Tuning a nanobody against a winged helix-turn-helix regulator

The surface in question is a patchwork of helix, strand and loop, where charged and polar side chains mix with a few nonpolar ones. It belongs to a winged helix-turn-helix transcriptional regulator from an Armatimonadota bacterium, and the binder is a nanobody. Nothing here is measured in a lab: structures and binding outcomes alike are computational predictions.

Target sequence: MNTETVERVASLFGALSNPTRILIVREIIKEPLNVTAVTERLQIGQSSASQHLAVLERVGLIKVTRSGTSRIYEVRGPRVAKMVDTAEEFCIVHGLRGVPDATEMPEDV

Starting nanobody: EVQLVESGGGVVQPGGSLRLSCVASRILSSDNLMAWYRQTPGNQRDWLATIVGDRIKFYADSVKGRFTVSRDNAKNTVYLQMNSLRPEDTALYYCRDNDRGYWGQGTLVTVSS

Backbone model:
């Protein structure tokens, strides 16, 4: 993996390092949404929703279509759902045992 | 408060067509995100189609190519044209104003011979 790709992957995970942004992505995986629908579903303020959506869009996890004053967000592609599902499955498996995965602990690799 | 009233449901044979209408009690913004869903007993509502304005449309894979969403802002109405209907399309169909979270009461579509 070259240096440019490493930096892009790190930025992508940085966007997902926030619980609210994970929940937003999971809602948009179900169907395209605008800012107002996101605020309603997550029970967050419009300014907060807009900021989170901008972060997700900047790294390419979601894409925007403009219609008048509205912005409609949808996931970039099916790999977004796969990524989030894999991370959730990983946490469930290792969280059920109550310990970190030993292979994760060698972050010194 | 916005009330949404769906209509156009009924009984139709497989391969048939129906056109559903969703009339809003108040003027909808041209930028409102309006959507159609369906529900069978014991299941969650499944998203089918979304329209923003009169041109921007999204479809679930299960209905793409068979269903068409459209909108007539002068009549405050959103339509769902359903073609090539199958028995598995039997459900209660809802429209929703996703900007405000309002639901209609639903219209029943039954596809059976």

Numbering runs sequentially along each chain, not by an antibody scheme. Target residues are always labelled as such, and all others are the nanobody's, mostly in its binding loops, CDR1 to CDR3. Each design modifies the best design so far and is compared with it. At the outset that is the starting nanobody, which the prediction cannot place on the target with confidence.

1. Problem: Where does a design with D31->L in CDR1 and G101->Y in CDR3 stand against the start in predicted binding? Solution: Behind it. The substitutions trade an acid for a greasy side chain and a flexible glycine for a ring. Neither nanobody has a reliable placement, so contacts cannot explain the drop, and the start is kept.

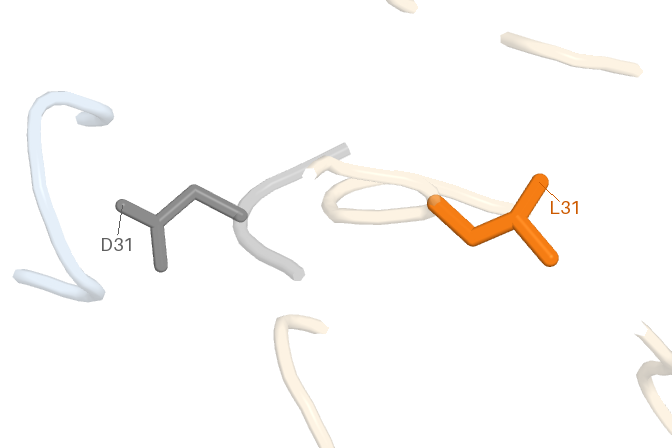
D31->L, with the old binder overlaid on the new pose and no target residue near enough to draw; close-ups show old side chains in gray, new ones in orange and target residues in blue. Here and below, any dashes link polar atoms that lie close in one sampled model; the text counts only contacts that most of the models share.

2. Problem: Is predicted binding better after I56->W in CDR2, or not? Solution: It is worse. Tryptophan offers much more surface than isoleucine, but the binding position remains uncertain and gives no clue to the loss. I56 stays.

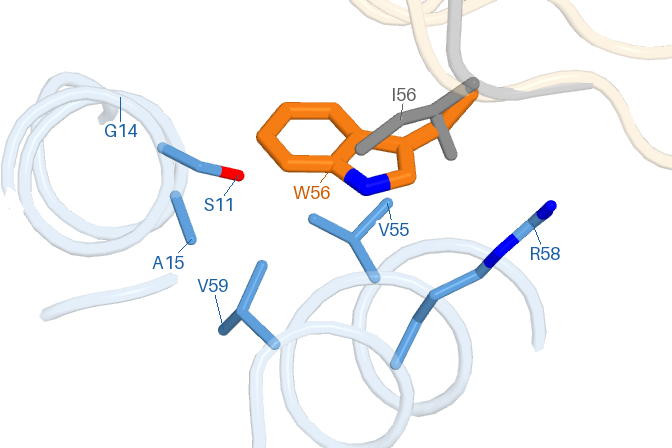
I56->W, with the old binder overlaid on the new pose, near target S11, G14, A15, V55, R58 and V59.

3. Problem: Would you expect V52->S in CDR2 to loosen the nanobody's hold? Solution: No, the predicted hold tightens greatly. The nanobody now settles into a credible pose, with S52 hydrogen-bonded to target S67 on a strand. A small side chain with a hydroxyl seems to suit this polar partner, to which valine's side chain can offer no hydrogen bond. This becomes the best design so far.

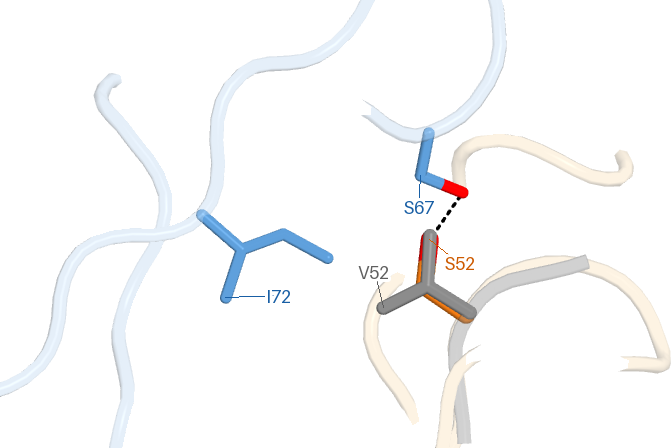
V52->S beside target S67 and I72.

4. Problem: Which way does predicted binding move with T50->F and S52->T, both in CDR2? Solution: Sharply downward. T50 only grazes target E31 and P32 in a loop, while S52 bonds to target S67; after the substitutions there is no dependable pose. Threonine keeps a hydroxyl but adds a methyl, and phenylalanine is far bigger than what it replaces. Either could crowd the interface, and both are dropped.

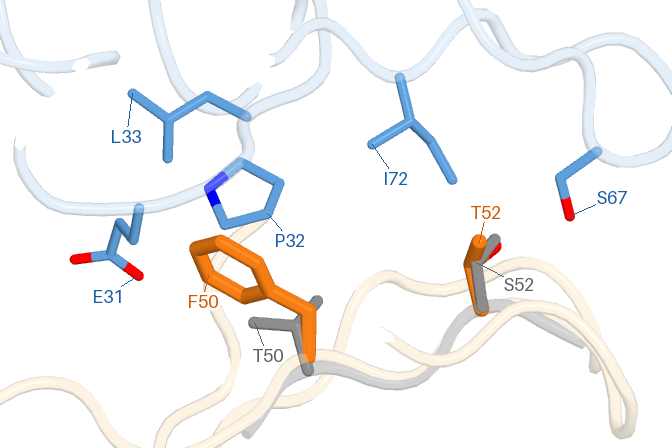
T50->F and S52->T, overlaid on the earlier pose, with target E31, P32, L33, S67 and I72.

5. Problem: Where does N98->S in CDR3 stand relative to the best design so far? Solution: Behind it in predicted binding. The asparagine hydrogen-bonds to target E31 and to target R41 on a helix, whereas serine merely brushes those residues and target A37. In this setting the shorter side chain apparently falls short of its partners, so N98 stays.

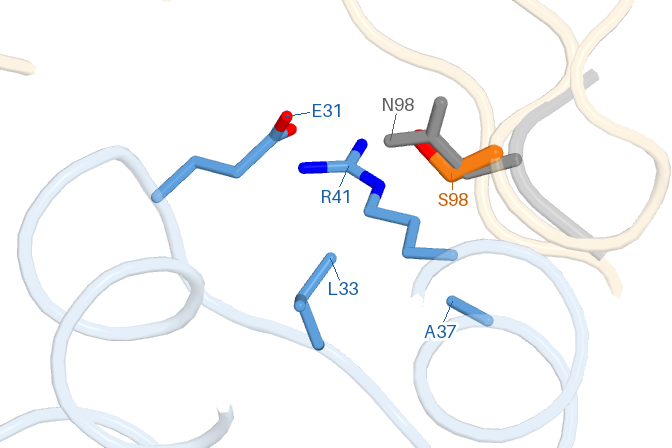
N98->S among target E31, L33, A37 and R41.

6. Problem: Does predicted binding improve with S52->H in CDR2? Solution: No, it is far worse. The pose in which S52 bonds to target S67 gives way to an uncertain one. Histidine can also form hydrogen bonds, so polarity alone is evidently not enough, and its ring is probably too large here. S52 stays.

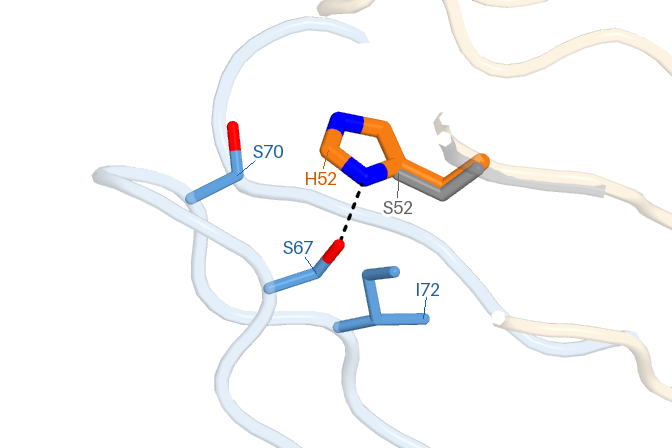
S52->H near target S67, S70 and I72.

7. Problem: Should N32->S in CDR1, together with N98->S in CDR3, loosen the hold? Solution: Yes, the predicted hold loosens greatly. Position 98 again gives up its bonds to target E31 and R41. Elsewhere, framework Y37 loses its hydrogen bond to target R41, I56 leaves target T65, and R96 switches its salt bridge from target E40 to target E31. The drop exceeds that for N98->S alone, although position 32 has no consistent contact in either form, so N32 may help shape its loop. Neither substitution is kept.

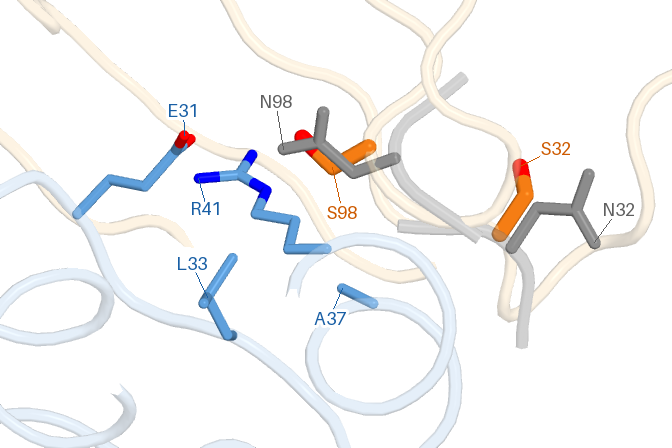
N32->S and N98->S, with target E31, L33, A37 and R41.

8. Problem: In which direction do S52->N and F58->L, both in CDR2, take predicted binding? Solution: Steeply down. Beforehand, S52 bonds to target S67 and the F58 ring rests against target P32, I72 and E74; afterward the nanobody cannot be reliably placed. Leucine may cover that patch less well, or asparagine may be too big for position 52. The pair does not tell us which, and both are discarded.

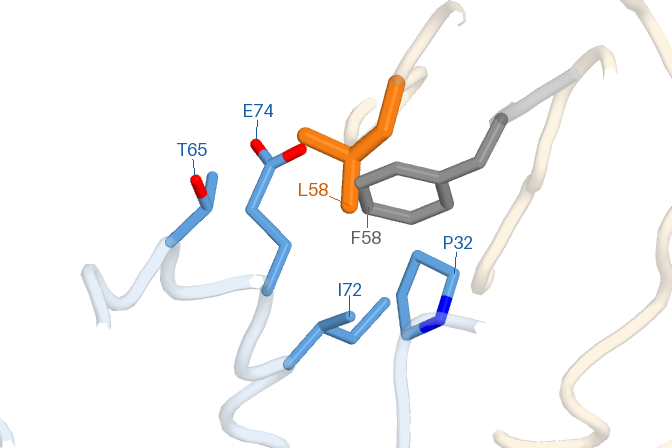
F58->L with target P32, T65, I72 and E74.

9. Problem: How does a design with L33->S in CDR1 and R100->Y in CDR3 compare with the best design so far? Solution: It is predicted to fall far behind, and its pose becomes uncertain. The nanobody's L33 nestles against target L33, N34 and I72, while R100 only skims target E40. Losing the leucine's nonpolar contact is a plausible cause, though the tyrosine may contribute. Neither is carried forward.

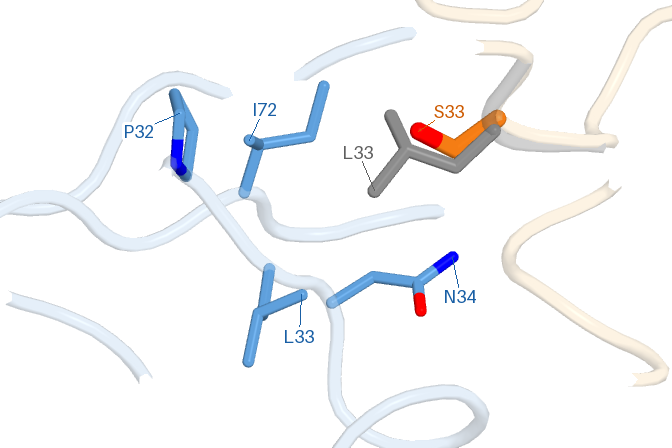
L33->S, overlaid on the earlier pose, with target P32, L33, N34 and I72.

10. Problem: Is predicted binding better after G53->A in CDR2 and D99->N in CDR3? Solution: Better, yes, though the gains appear at other positions. Position 53 loses its glancing contact with target S67, and position 99 stays against target T36 but drops its hydrogen bond to target N34. Meanwhile D31 hydrogen-bonds to target T36 and makes a backbone hydrogen bond with target N34, and D54 bonds to the backbone of target G68. Alanine may steady CDR2, or removing a negative charge may let D31 approach. Both substitutions join the best design so far.

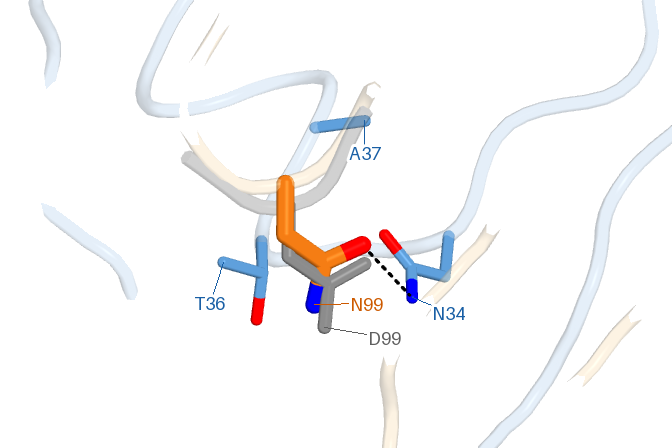
D99->N beside target N34, T36 and A37.

11. Problem: Would you expect N98->H in CDR3 to weaken the hold? Solution: Yes, it is predicted to loosen. Histidine keeps the hydrogen bond to target E31 and leans against that residue, but the bond to target R41 is gone. The ring seems less able than asparagine's amide to link the acid and the arginine. N98 stays.

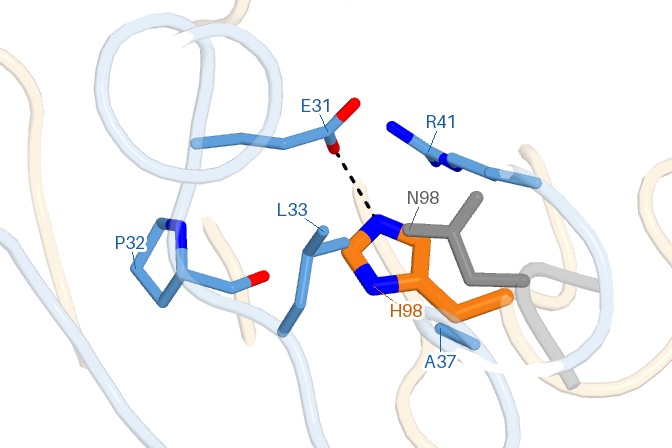
N98->H among target E31, P32, L33, A37 and R41.

12. Problem: Which way does predicted binding go with D31->N in CDR1 and S52->I in CDR2? Solution: Far downward. D31 bonds to target N34 and T36, and S52 to target S67, but the new design has no trustworthy pose. Isoleucine is branched and nonpolar like the original valine, which makes it the likelier culprit, although the lost charge at 31 cannot be excluded. Both are set aside.

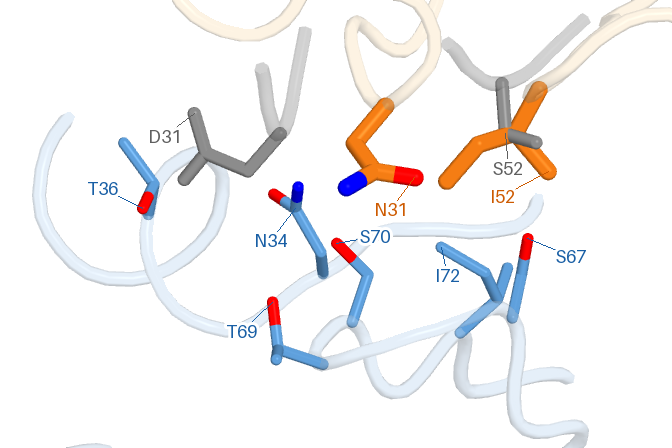
D31->N and S52->I with target N34, T36, S67, T69, S70 and I72.

13. Problem: Where do I56->V in CDR2 and N98->S in CDR3 leave the nanobody relative to the best design so far? Solution: Ahead in predicted binding. The smaller V56 stays against target S67 but leaves target T65, which F58 now covers. T50 settles onto target P32, and D54 gains a hydrogen bond to target S67. S98 replaces asparagine's links with a hydrogen bond to target E31 and a backbone hydrogen bond with target R41. Serine fails to make these in designs 5 and 7, so its value seems to depend on the surrounding residues. Neither substitution can take sole credit, and both are carried forward.

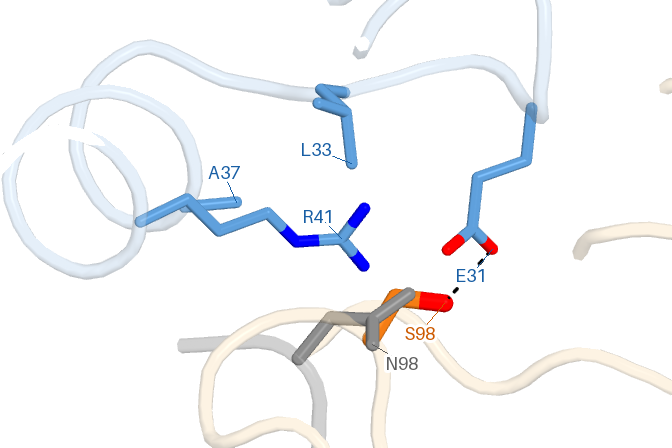
N98->S with target E31, L33, A37 and R41.

14. Problem: Is predicted binding any better with S98->K and R100->Q, both in CDR3? Solution: No, it is much worse. Lysine lies against target E31, forms a salt bridge with it and bonds to the backbone of target P32, but the link to target R41 disappears. R96 loses its own salt bridge to target E31, and T50 leaves target P32. Position 100 has no lasting contact before or after. The lysine may simply displace an existing partner of the glutamate, though its effect is not isolated. Both substitutions are dropped.

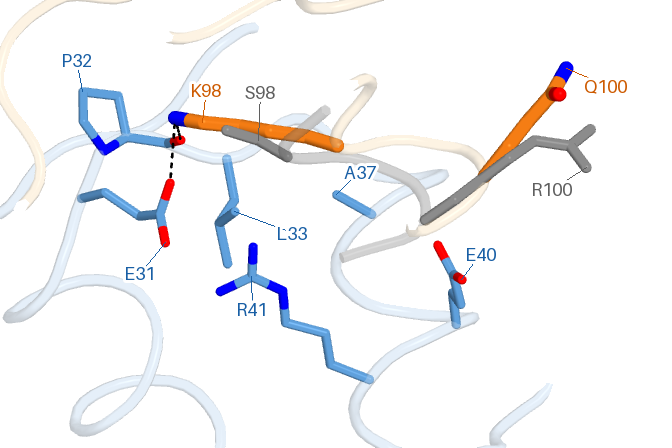
S98->K and R100->Q with target E31, P32, L33, A37, E40 and R41.

15. Problem: Would D54->E in CDR2 plus N99->D in CDR3 be expected to loosen the hold? Solution: Yes, predicted binding weakens. The longer E54 still touches target S67 and G68 but lacks aspartate's hydrogen bonds to them, perhaps because it overshoots. D99 keeps the bond to target N34 that N99 now makes, and adds contact with target T36, while D31 loses its bond to that threonine. Either change could account for the decline, and neither is kept.

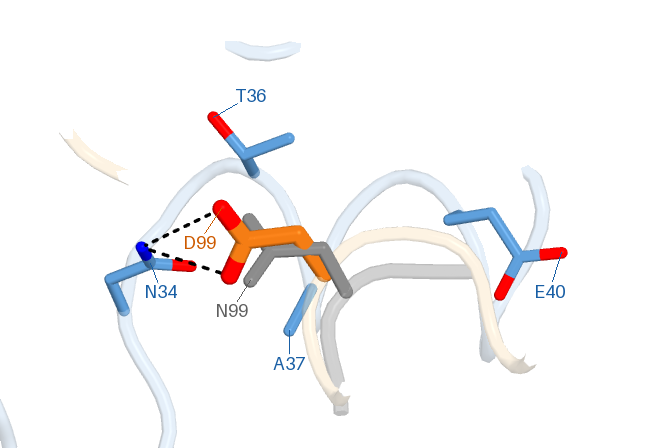
N99->D beside target N34, T36, A37 and E40.

16. Problem: In which direction does L33->W in CDR1 move predicted binding? Solution: Sharply downward. Leucine fits against target L33, N34 and I72, whereas tryptophan leaves the pose in doubt. Both side chains are hydrophobic, so the trouble is probably size or shape. The leucine stays.

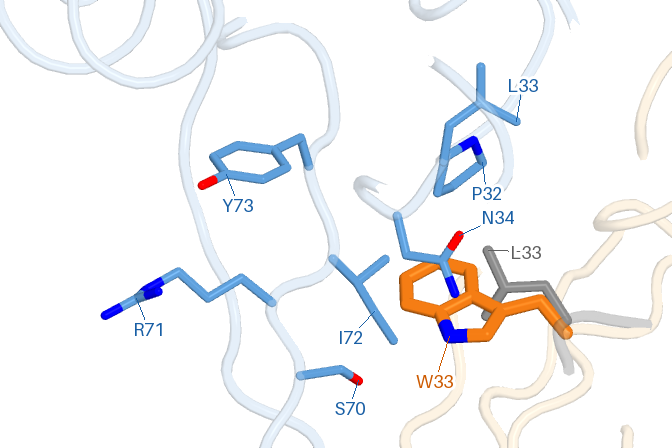
L33->W, overlaid on the earlier pose, with target P32, L33, N34, S70, R71, I72 and Y73.

17. Problem: Where does a design with T50->N in CDR2 and R100->K in CDR3 stand against the best design so far? Solution: Far behind in predicted binding, despite new polar contacts. N50 trades packing against target P32 for hydrogen bonds to that residue's backbone and to target E31. K100 forms a salt bridge with target E40, where arginine has no stable partner. However, the nanobody's L33 leaves target I72, S52 and D54 both lose their bonds to target S67, and D54 bonds to target S70 instead. The new contacts seem to come at the expense of the grip on the strands. Neither substitution is kept.

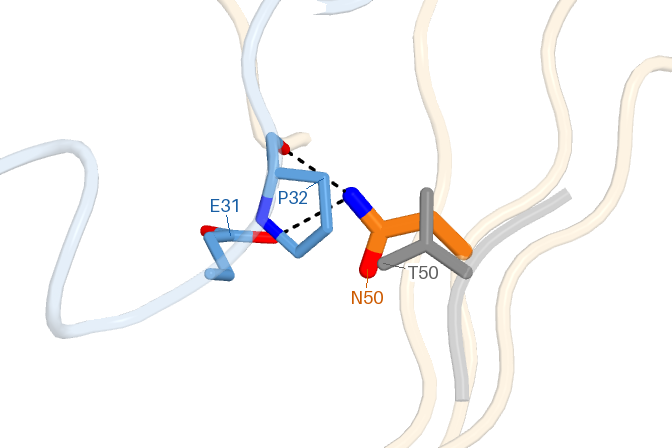
T50->N next to target E31 and P32.

18. Problem: Does predicted binding get better with S98->T and N99->D in CDR3? Solution: It gets worse. T98 makes only light contact around target E31 and R41 where serine forms hydrogen bonds, perhaps because its methyl gets in the way. D99 keeps the bond to target N34, but D54 loses its bond to target S67 and D31 its bond to target T36. That D31 loss also accompanies D99 in design 15, suggesting repulsion between the acids, although N99->D is never tested alone. Both are discarded.

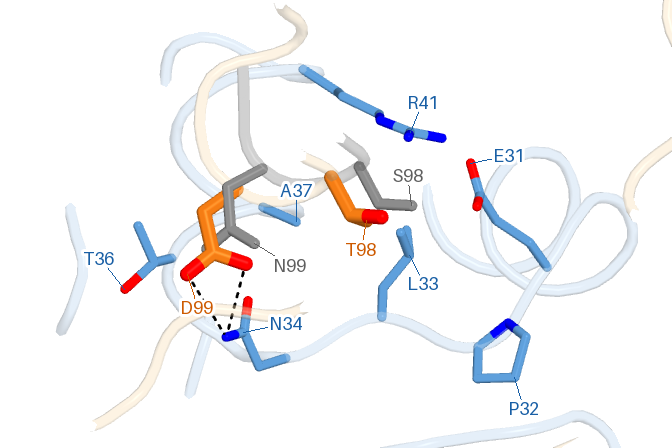
S98->T and N99->D with target E31, P32, L33, N34, T36, A37 and R41.

19. Problem: Would you expect S98->Q in CDR3 to loosen the hold? Solution: Yes, the predicted hold slackens. Glutamine still bonds to target E31 and also reaches the backbone of target P32, but the link to target R41 is lost and T50 no longer rests on target P32. As with lysine, a long side chain seems to intrude on the loop while giving up the helix. S98 stays.

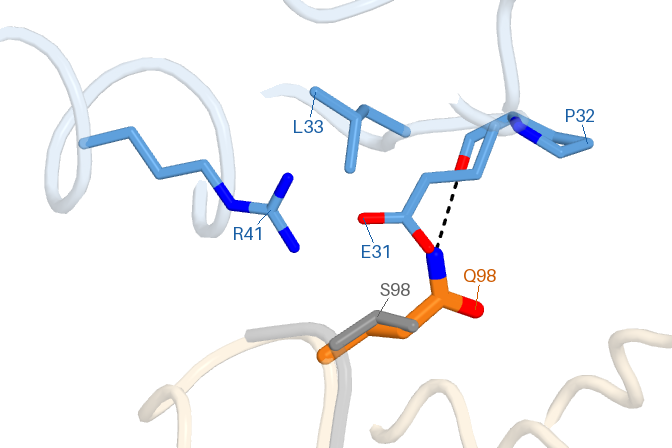
S98->Q among target E31, P32, L33 and R41.

The best design overall is design 13, which carries V52->S, G53->A, I56->V, N98->S and D99->N. It is predicted to bind far better than the start, and its interface is modelled with confidence.

Final nanobody: EVQLVESGGGVVQPGGSLRLSCVASRILSSDNLMAWYRQTPGNQRDWLATISADRVKFYADSVKGRFTVSRDNAKNTVYLQMNSLRPEDTALYYCRDSNRGYWGQGTLVTVSS

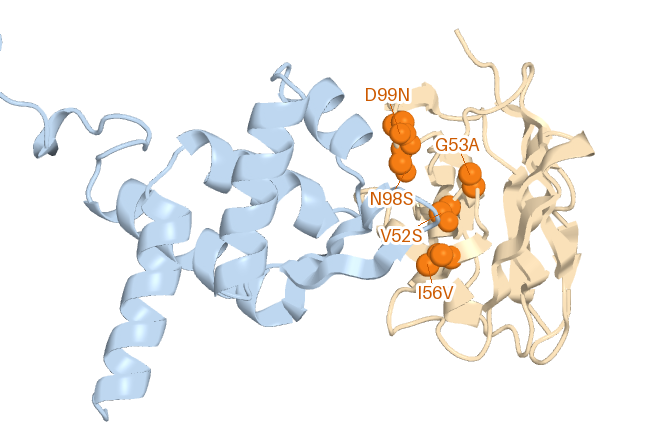
The whole final complex, with the target in pale blue, the nanobody in pale orange and the side chains that differ from the start as orange spheres.

So what does this target want? Around target S67 and G68, the predictions favor short polar side chains: serine at 52 above all, and aspartate at 54, with V56 packed alongside. Every design with something larger at 52 fares far worse.

On the patch formed by target P32, L33 and I72, they favor well-fitted packing from the nanobody's L33, T50 and F58, helped by framework W47 against target E31 and P32. Leucine at 33 is much preferred to tryptophan.

Target E31 takes a salt bridge from R96, even though that arginine sits near the like-charged target R41, and hydrogen bonds from Y37 and S98. The predictions favor a compact polar residue at 98 that links target E31 and R41, serine or asparagine depending on the rest of the nanobody. At target N34 and T36, they lean toward D31 paired with a neutral N99.

What the predictions discourage is extra bulk at 33, 52 and 98, and new salt bridges or hydrogen bonds that come at the cost of established contacts.